A minibinder against mitochondrial monothiol glutaredoxin-5

The chemical problem on this face of fungal monothiol glutaredoxin-5 is that aromatic and aliphatic side chains lie among charges of both signs. A binder has to cover the greasy parts without stranding a charge away from water, and ours attempts it with three helices and 63 residues. All structures and binding outcomes here come from computational prediction, and none has been measured at the bench.

Target sequence: MFSRTAFSALAGQALRPRRNPLLSPRFAQLQKSFLSTETRQAIDKAVASAPVVLFMKGTPETPQCGFSRASIQILGLQGVNPEKFTAFNVLEDEELRAGIKEYSEWPTIPQLYVNKEFVGGTDIMMSMHQDGSLAKLLEEQDVLVPAEGESDGSSSS

Starting binder: MSPMELARRIQALYRAARRLLSPEERAAFEAELERFHDERGLSAEAKYRFLRRKLEEVRRAKQ

Structure prediction before any mutation:
């Protein structure tokens, strides 16, 4: 079990000093603008919470869309170390769902981060899986389950 | 073009389009893009082409 989706709680406690100096409070027009410092800082923390982070619809055990399920399956096929992986369910928090799109500058869910760097959505993950570059990235970032070394056949090249 | 380079180009198009749109136009744009993804999520290249075409439409309408 790895569902540590406490995004909203972290957002509420990240900032003591609040500064909304230029616009009237009545124009809390920014309540939906995820450009707020609090929302950005909460997403920063989420992205940094593990070496591999997936923002998805649902949970890894119960994905709630086919793209999120495919992303989880790809990460599983790649052998991502579960101790280095965290998922955030954007359906639990509308501020996260909209904010992560602006933060990542990526229009769709799911979204993959590796060592705080945005990689892409399911479409990018599938392309990288097919051409081998996802495996290379994950290996270079040291986020895979340690290889057993059992299949060192001469088929590697 | 690598998938990661394509992702960066998609990000650039998405950012550019959002900067030109009003909040209401952005909401419609996001909904259209999500629907396109749900119906056609075949490739990042299709997403890239959709965004490029949309950005051209937006620029033309704003001139």
């Amino acid at each position: 079990m790895f569902s540590r989706t406490a995004f909203s709680a972290l957002a509420g406690q990240a900032l003591r000093p609040r500064r909304n100096p230029l616009l009237s409070p009545r124009f809390a027009q920014l309540q939906k603008s995820f450009l707020s410092t609090e929302t950005r800082q909460a997403i920063d923390k989420a992205v940094a919470s593990a070496p591999v982070v997936l923002f998805m619809k649902g949970t890894p055990e119960t994905p709630q869309c086919g793209f999120s399920r495919a992303s989880i399956q790809i990460l599983g096929l790649q052998g991502v170390n579960p101790e280095k992986f965290t998922a955030f369910n954007v359906l639990e928090d509308e501020e996260l769902r909209a904010g992560i799109k602006e933060y990542s500058e990526w229009p769709t869910i799911p979204q993959l981060y590796v060592n705080k760097e945005f990689v892409g959505g399911t479409d990018i993950m599938m392309s990288m899986h097919q051409d081998g570059s996802l495996a290379k990235l994950l290996e270079e970032q040291d986020v895979l389950v340690p290889a057993e070394g059992e299949s060192d056949g001469s088929s590697s090249s | 073009m690598s998938p990661m380079e394509l992702a960066r180009r998609i990000q650039a198009l998405y950012r550019a389009a959002r900067r030109l749109l009003s909040p209401e136009e952005r909401a419609a744009f996001e909904a259209e893009l999500e629907r396109f993804h749900d119906e056609r999520g075949l490739s990042a290249e299709a997403k890239y082409r959709f965004l490029r075409r949309k950005l051209e439409e937006v620029r033309r309408a704003k001139q």

Every substitution is in the binder, and each mutant is compared with the parent, the best design up to that point. Residues numbered above 63 always belong to the target.

1. The p.Glu30Ala/p.Leu33Pro/p.Ala44Glu mutant is predicted to bind far less well than the parent. Binder positions 30 and 33, in helix 2, both lie against the target's Pro107 afterwards, but a proline in mid-helix removes a backbone hydrogen bond donor. In helix 3, Glu44 keeps the alanine's contacts with Asp123 and Ile124 while bringing two carboxylates together. Either liability could be responsible.

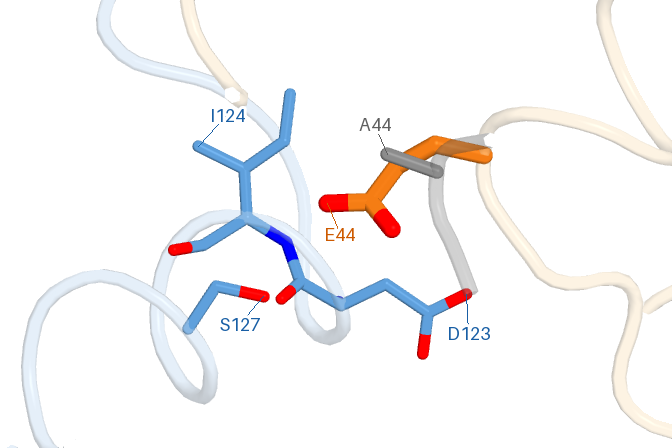
The p.Ala44Glu substitution beside the target's Asp123, Ile124 and Ser127, with the old side chain gray, the new one orange and target residues blue. Here and below, any dashes link polar atoms that lie close in one sampled model; the discussion ignores those that don't recur across predictions.

2. Modelling p.Ile10Met/p.Gln11Ile/p.Ser43Asn suggests much poorer binding. In helix 1, residue 10 shifts from the target's Trp106 to Ile124. Ile11 still meets Trp106 and Phe118, but gives up the Glu105 contact and cannot make the glutamine's hydrogen bond to the Ser104 backbone. Loop residue 43 goes from marginal contact to none that lasts. I suspect the lost hydrogen bond, though it is not tested alone.

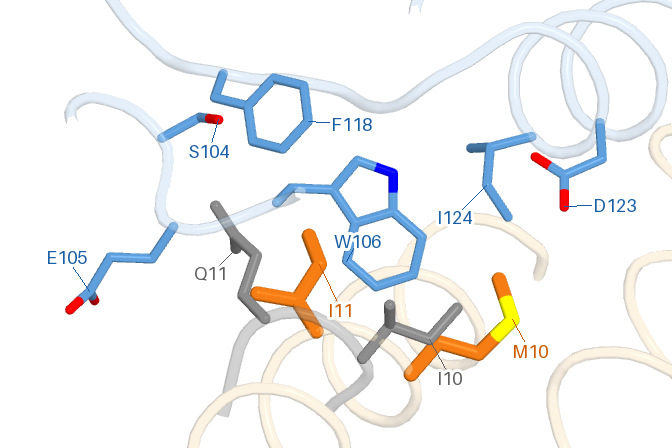
The p.Gln11Ile and p.Ile10Met substitutions with the target's Ser104, Trp106, Phe118 and Ile124.

3. For p.Ala7Arg/p.Gln11His/p.Asp38Leu, predicted binding is much lower. Arg7 keeps the alanine's packing on the target's Trp106 and Ile124 and reaches Phe118, hydrogen bonding to its backbone and that of Val119. His11 retains the Ser104 bond but leaves Glu105, while Leu38 settles against Phe67. The interface looks richer, so the contacts do not readily explain the loss.

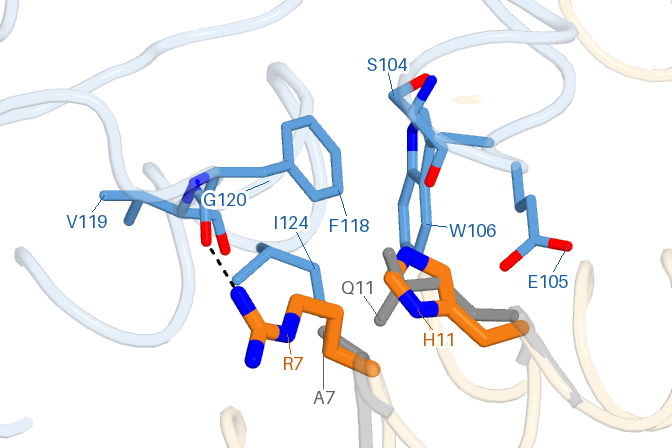
The p.Ala7Arg and p.Gln11His substitutions with the target's Ser104, Trp106, Phe118 and Val119.

4. The computed effect of p.His37Glu on binding is favorable. This helix 2 histidine rests on the target's Phe67 and Thr108; the glutamate keeps only Phe67 and sits close to the like-charged Asp123. Elsewhere, binder Glu30 gains a salt bridge to Lys101, Leu33 reaches Thr108 and Leu42 reaches Asp123. Perhaps the helix seats better, or the added acid suits the basic patch that binder Glu34 engages one turn away. This mutant becomes the parent.

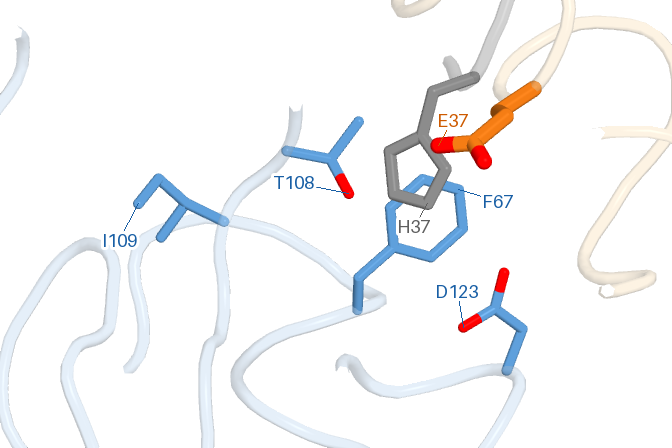
The p.His37Glu substitution with the target's Phe67, Thr108, Ile109 and Asp123.

5. Following p.Tyr14Met, the modelled complex shows badly impaired binding. The helix 1 tyrosine spans the target's Glu105, Trp106 and Pro107, whereas methionine misses the tryptophan. Binder Gln11 also loses Trp106, and the Glu30 bridge to Lys101 disappears, although other salt bridges form. The cost may lie in this wider rearrangement as much as in the missing ring.

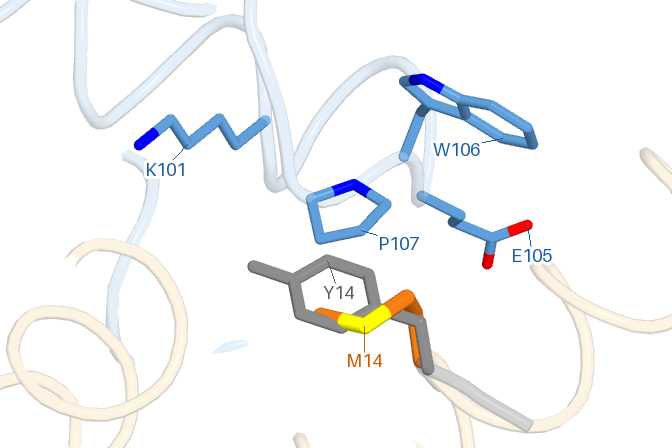
The p.Tyr14Met substitution with the target's Lys101, Glu105, Trp106 and Pro107.

6. With p.Ala28Arg, the prediction is no real difference. Neither side chain at this helix 2 position makes a lasting contact with the target, so the arginine presumably stays in solvent. The parent is retained.

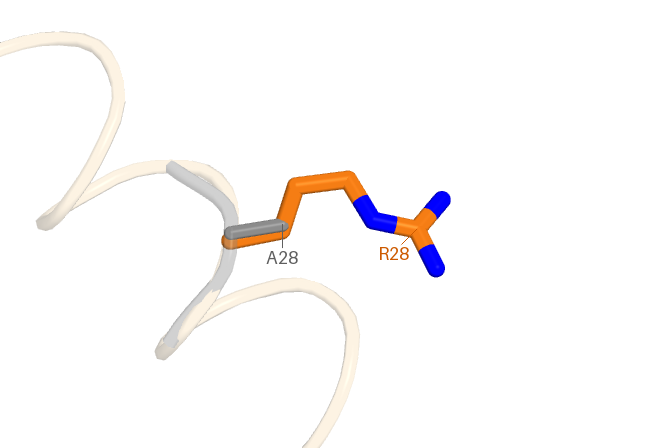
The p.Ala28Arg substitution, with no target residue near enough to draw.

7. The p.Glu30Asp/p.Leu42Ala/p.Ser43Asp mutant outperforms the parent in predicted binding. Asp30 touches the target's Lys101 without the former salt bridge. In the loop, Ala42 covers Phe67, Thr122 and Asp123 just as leucine does, and residue 43 still only grazes Asp123. Binder Glu34 picks up a bridge to Arg97 and Glu37 reaches Thr108, while a few other contacts lapse. A smaller loop residue may allow a closer fit, but the credit cannot be divided. All three substitutions pass into the new parent.

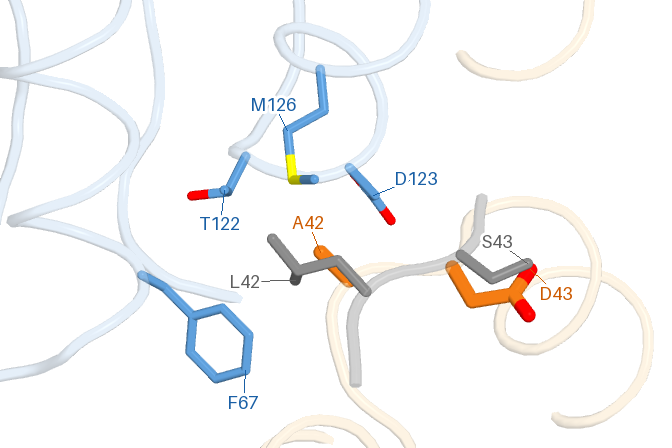
The p.Leu42Ala and p.Ser43Asp substitutions with the target's Phe67, Thr122, Asp123 and Met126.

8. Evaluating p.Gln11Arg/p.Arg15Lys/p.Glu37Lys points to far weaker predicted binding. Arg11 keeps the Ser104 hydrogen bond and the Phe118 contact but leaves the target's Glu105 and Trp106. Lys15 preserves the salt bridge to Glu105. Lys37 stays on Phe67 and Thr108 and adds a hydrogen bond to the Ile109 backbone. That charge reversal is the most drastic chemistry here, though this mutant cannot assign blame.

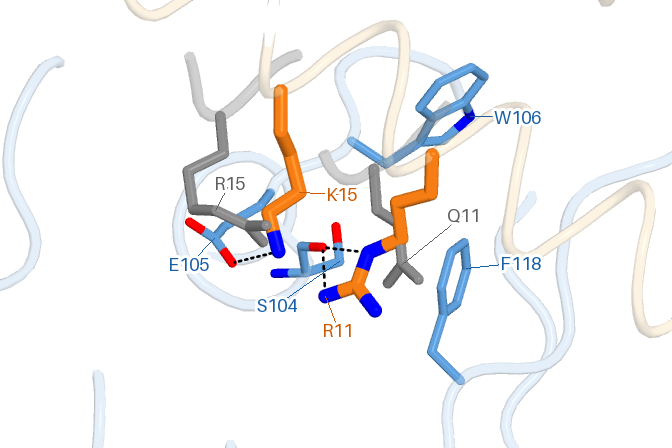
The p.Gln11Arg and p.Arg15Lys substitutions with the target's Ser104, Glu105, Trp106 and Phe118.

9. For p.Pro23Gly/p.Gln11Arg/p.Arg40Asn, computed binding is steady, and the parent stays. This time Arg11 reproduces all the glutamine's contacts, including the bond to the target's Ser104 backbone. Gly23 loses only a glancing approach to the target's Lys32, and residue 40 has no stable partner either way. Arginine can evidently serve at 11, which shifts suspicion in the previous mutant toward the lysines.

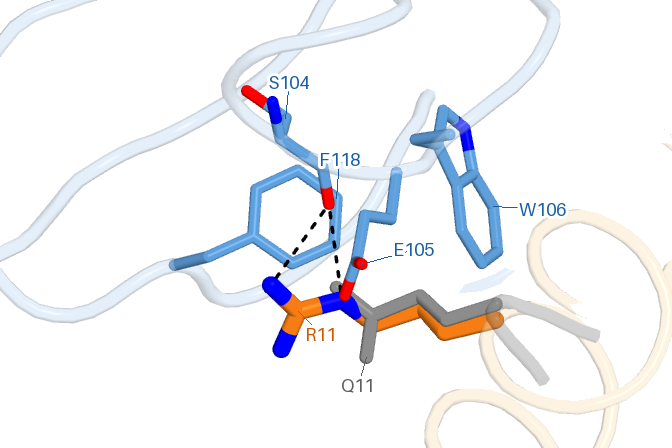
The p.Gln11Arg substitution with the target's Ser104, Glu105, Trp106 and Phe118.

10. The predicted effect of p.Arg15Tyr/p.Leu21Phe/p.Ser22Gly is strongly unfavorable. The mutant cannot be placed on the target with confidence, so its contacts are unknown. Tyrosine cannot replace the salt bridge from Arg15 to the target's Glu105. Residues 21 and 22 have no steady target contacts in the parent, but changing them could disturb the turn after helix 1.

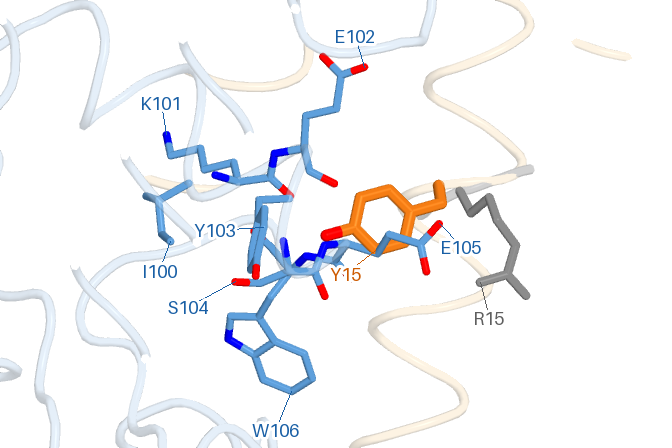
The p.Arg15Tyr substitution, overlaid on the parent's pose, with target residues Ile100 to Trp106.

11. Following p.Pro3Ile/p.Tyr14Gln/p.Leu33Ala, the complex shows essentially unchanged predicted binding, and the parent is kept. Ile3 adds the target's Ile124 to the proline's contacts with Ser127 and Met128, and Ala33 still touches Pro107. Gln14 holds Glu105 and Pro107 but loses Lys101 and Trp106. So the ring at 14 is not indispensable. The extra packing at 3, or a new bridge from binder Arg26 to Glu102, may compensate, or glutamine may simply fit better than methionine.

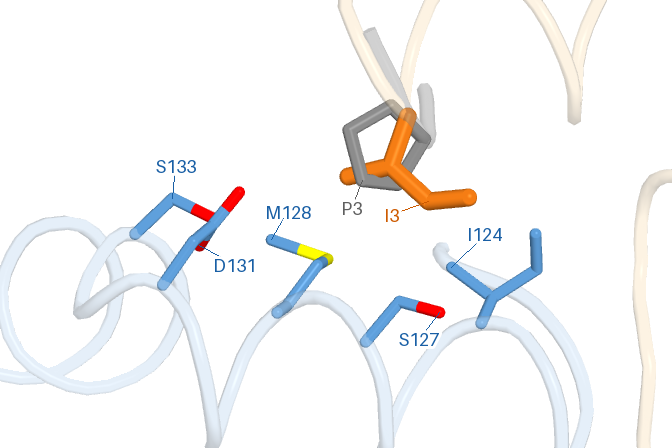
The p.Pro3Ile substitution with the target's Ile124, Ser127 and Met128.

12. With p.Asp38Glu, the computed verdict is no difference, so it is not adopted. Both acids only brush the target's Phe67 from helix 2, and an extra methylene finds nothing new. Binder Tyr14 loses its Lys101 contact at no apparent cost.

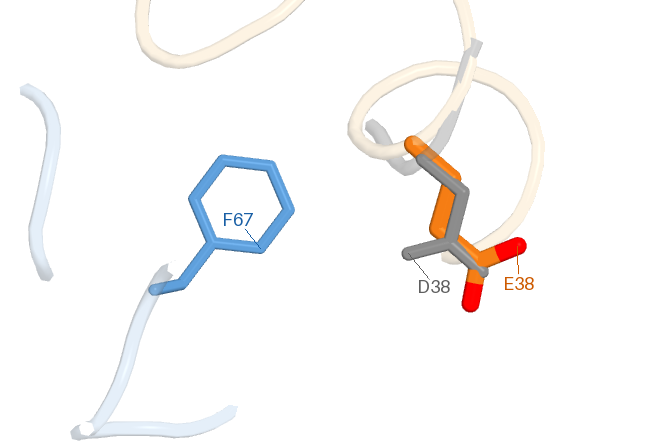
The p.Asp38Glu substitution beside the target's Phe67.

13. The p.Glu37Met/p.Ala42Tyr/p.Ala44Lys mutant falls far below the parent in predicted binding. No reliable bound arrangement emerges, so we can reason only from the parent, where Glu37 and Ala42 share the target's Phe67 and both alanines touch Asp123. Removing the acid while enlarging both small residues may leave this corner crowded and too positive.

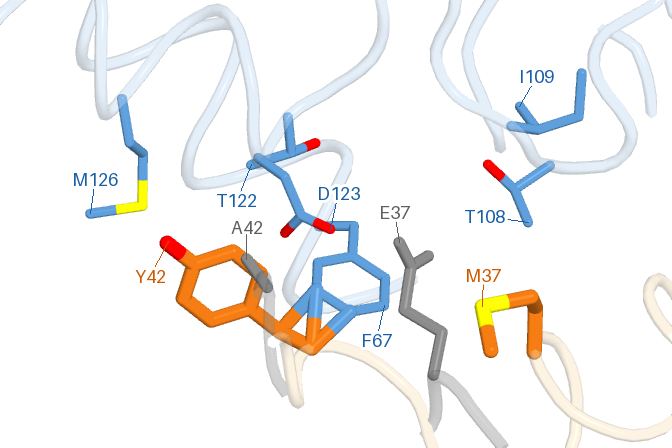
The p.Ala42Tyr and p.Glu37Met substitutions with the target's Phe67, Thr108, Thr122 and Asp123.

14. Modelling p.Ala7Gln/p.Arg26Tyr/p.Asp38Ser suggests poorer binding. Gln7, like the earlier arginine, keeps the target's Trp106 and Ile124, packs against Phe118 and hydrogen bonds to the Phe118 and Val119 backbone. Tyr26 gains a contact with the target's Lys32, and residue 38 remains marginal. Both long polar replacements at 7 accompany losses, perhaps because burying them costs more than their bonds repay, but neither is tested alone.

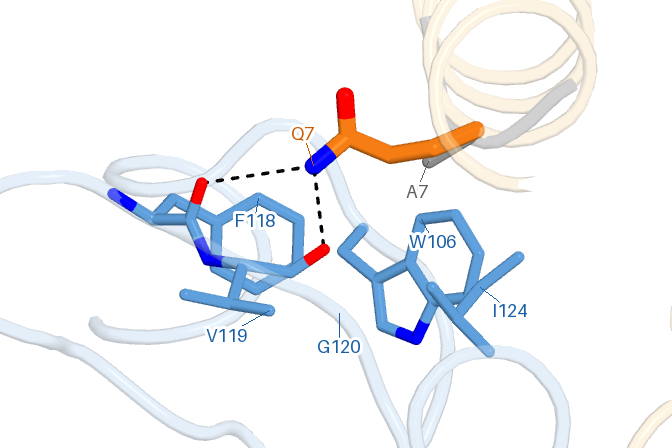
The p.Ala7Gln substitution with the target's Trp106, Phe118, Val119 and Ile124.

15. For p.Arg19Glu, expected binding holds level, and the parent stands. Neither residue engages the target consistently from this end of helix 1, which probably explains why even a charge reversal passes unnoticed.

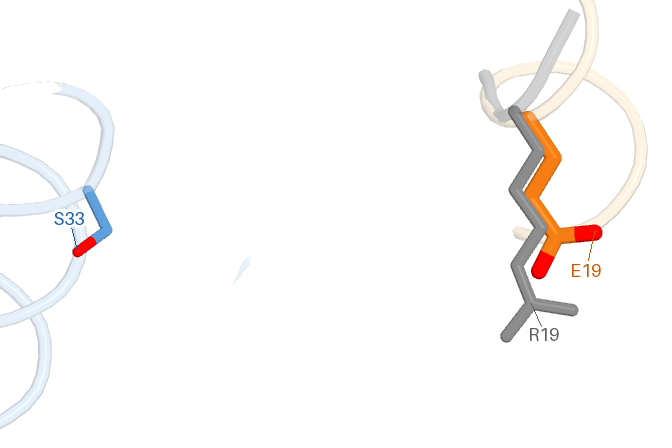
The p.Arg19Glu substitution near the target's Ser33.

16. The computed effect of p.Glu37Lys is strongly unfavorable. Lysine keeps the target's Phe67 and Thr108, removes the like-charge pairing with Asp123 and hydrogen bonds to the Ile109 backbone, all attractive locally. Yet binder Glu34 loses its bridge to Arg97, and Gln11 comes off Trp106. This substitution alone could account for mutant 8. With glutamate ahead of both histidine and lysine, I infer that the surrounding positive charge matters more than the nearby aspartate.

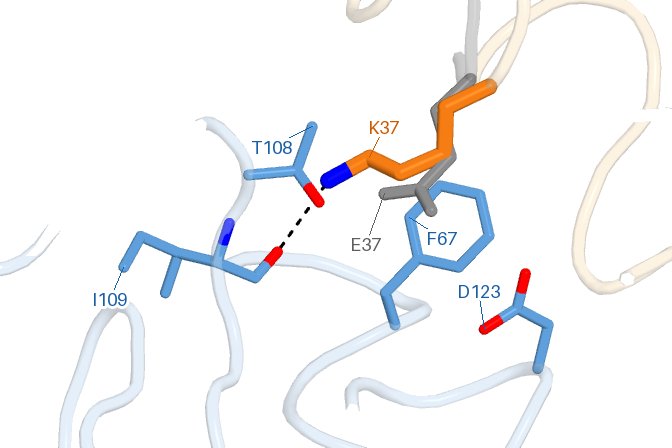
The p.Glu37Lys substitution with the target's Phe67, Thr108, Ile109 and Asp123.

The best design overall is mutant 7, carrying p.Glu30Asp/p.His37Glu/p.Leu42Ala/p.Ser43Asp relative to the start. It is predicted to bind far better than the starting binder, with a confidently modelled interface.

Final binder: MSPMELARRIQALYRAARRLLSPEERAAFDAELERFEDERGADAEAKYRFLRRKLEEVRRAKQ

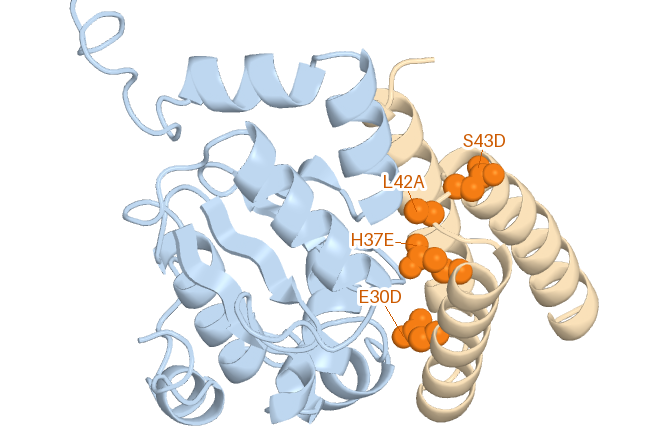
The whole final complex, with the target pale blue, the binder pale orange and side chains that differ from the start as orange spheres.

What the predictions favor on helix 1 is close packing around the target's Trp106, supplied by binder Ala7, Ile10, Gln11 and Tyr14, with Pro3 and Met4 covering Met128. Position 11 appears to need a donor for the Ser104 backbone that also lies against Glu105 and Trp106, as glutamine does and arginine can. Tyrosine is the safer choice at 14, and the arginines at 15 and 18 pair with Glu105 and Glu102.

On helix 2 the predictions favor acids: Glu34 to bridge the target's Lys57, Arg97 and Lys101, Asp30 beside Lys101, and, best supported, Glu37 against Phe67 and Thr108. Alanines at binder positions 42 and 44 suit the surface around Asp123, while Lys47 bridges that aspartate and hydrogen bonds to Thr108. Positions 19, 28 and 38 tolerate the single substitutions tried.

The clearest things to avoid are lysine at 37 and methionine at 14. On weaker evidence from combined substitutions, the predictions also disfavor long polar side chains at 7, loss of the positive charge at 15, proline at 33, tyrosine at 42 and charged residues at 44.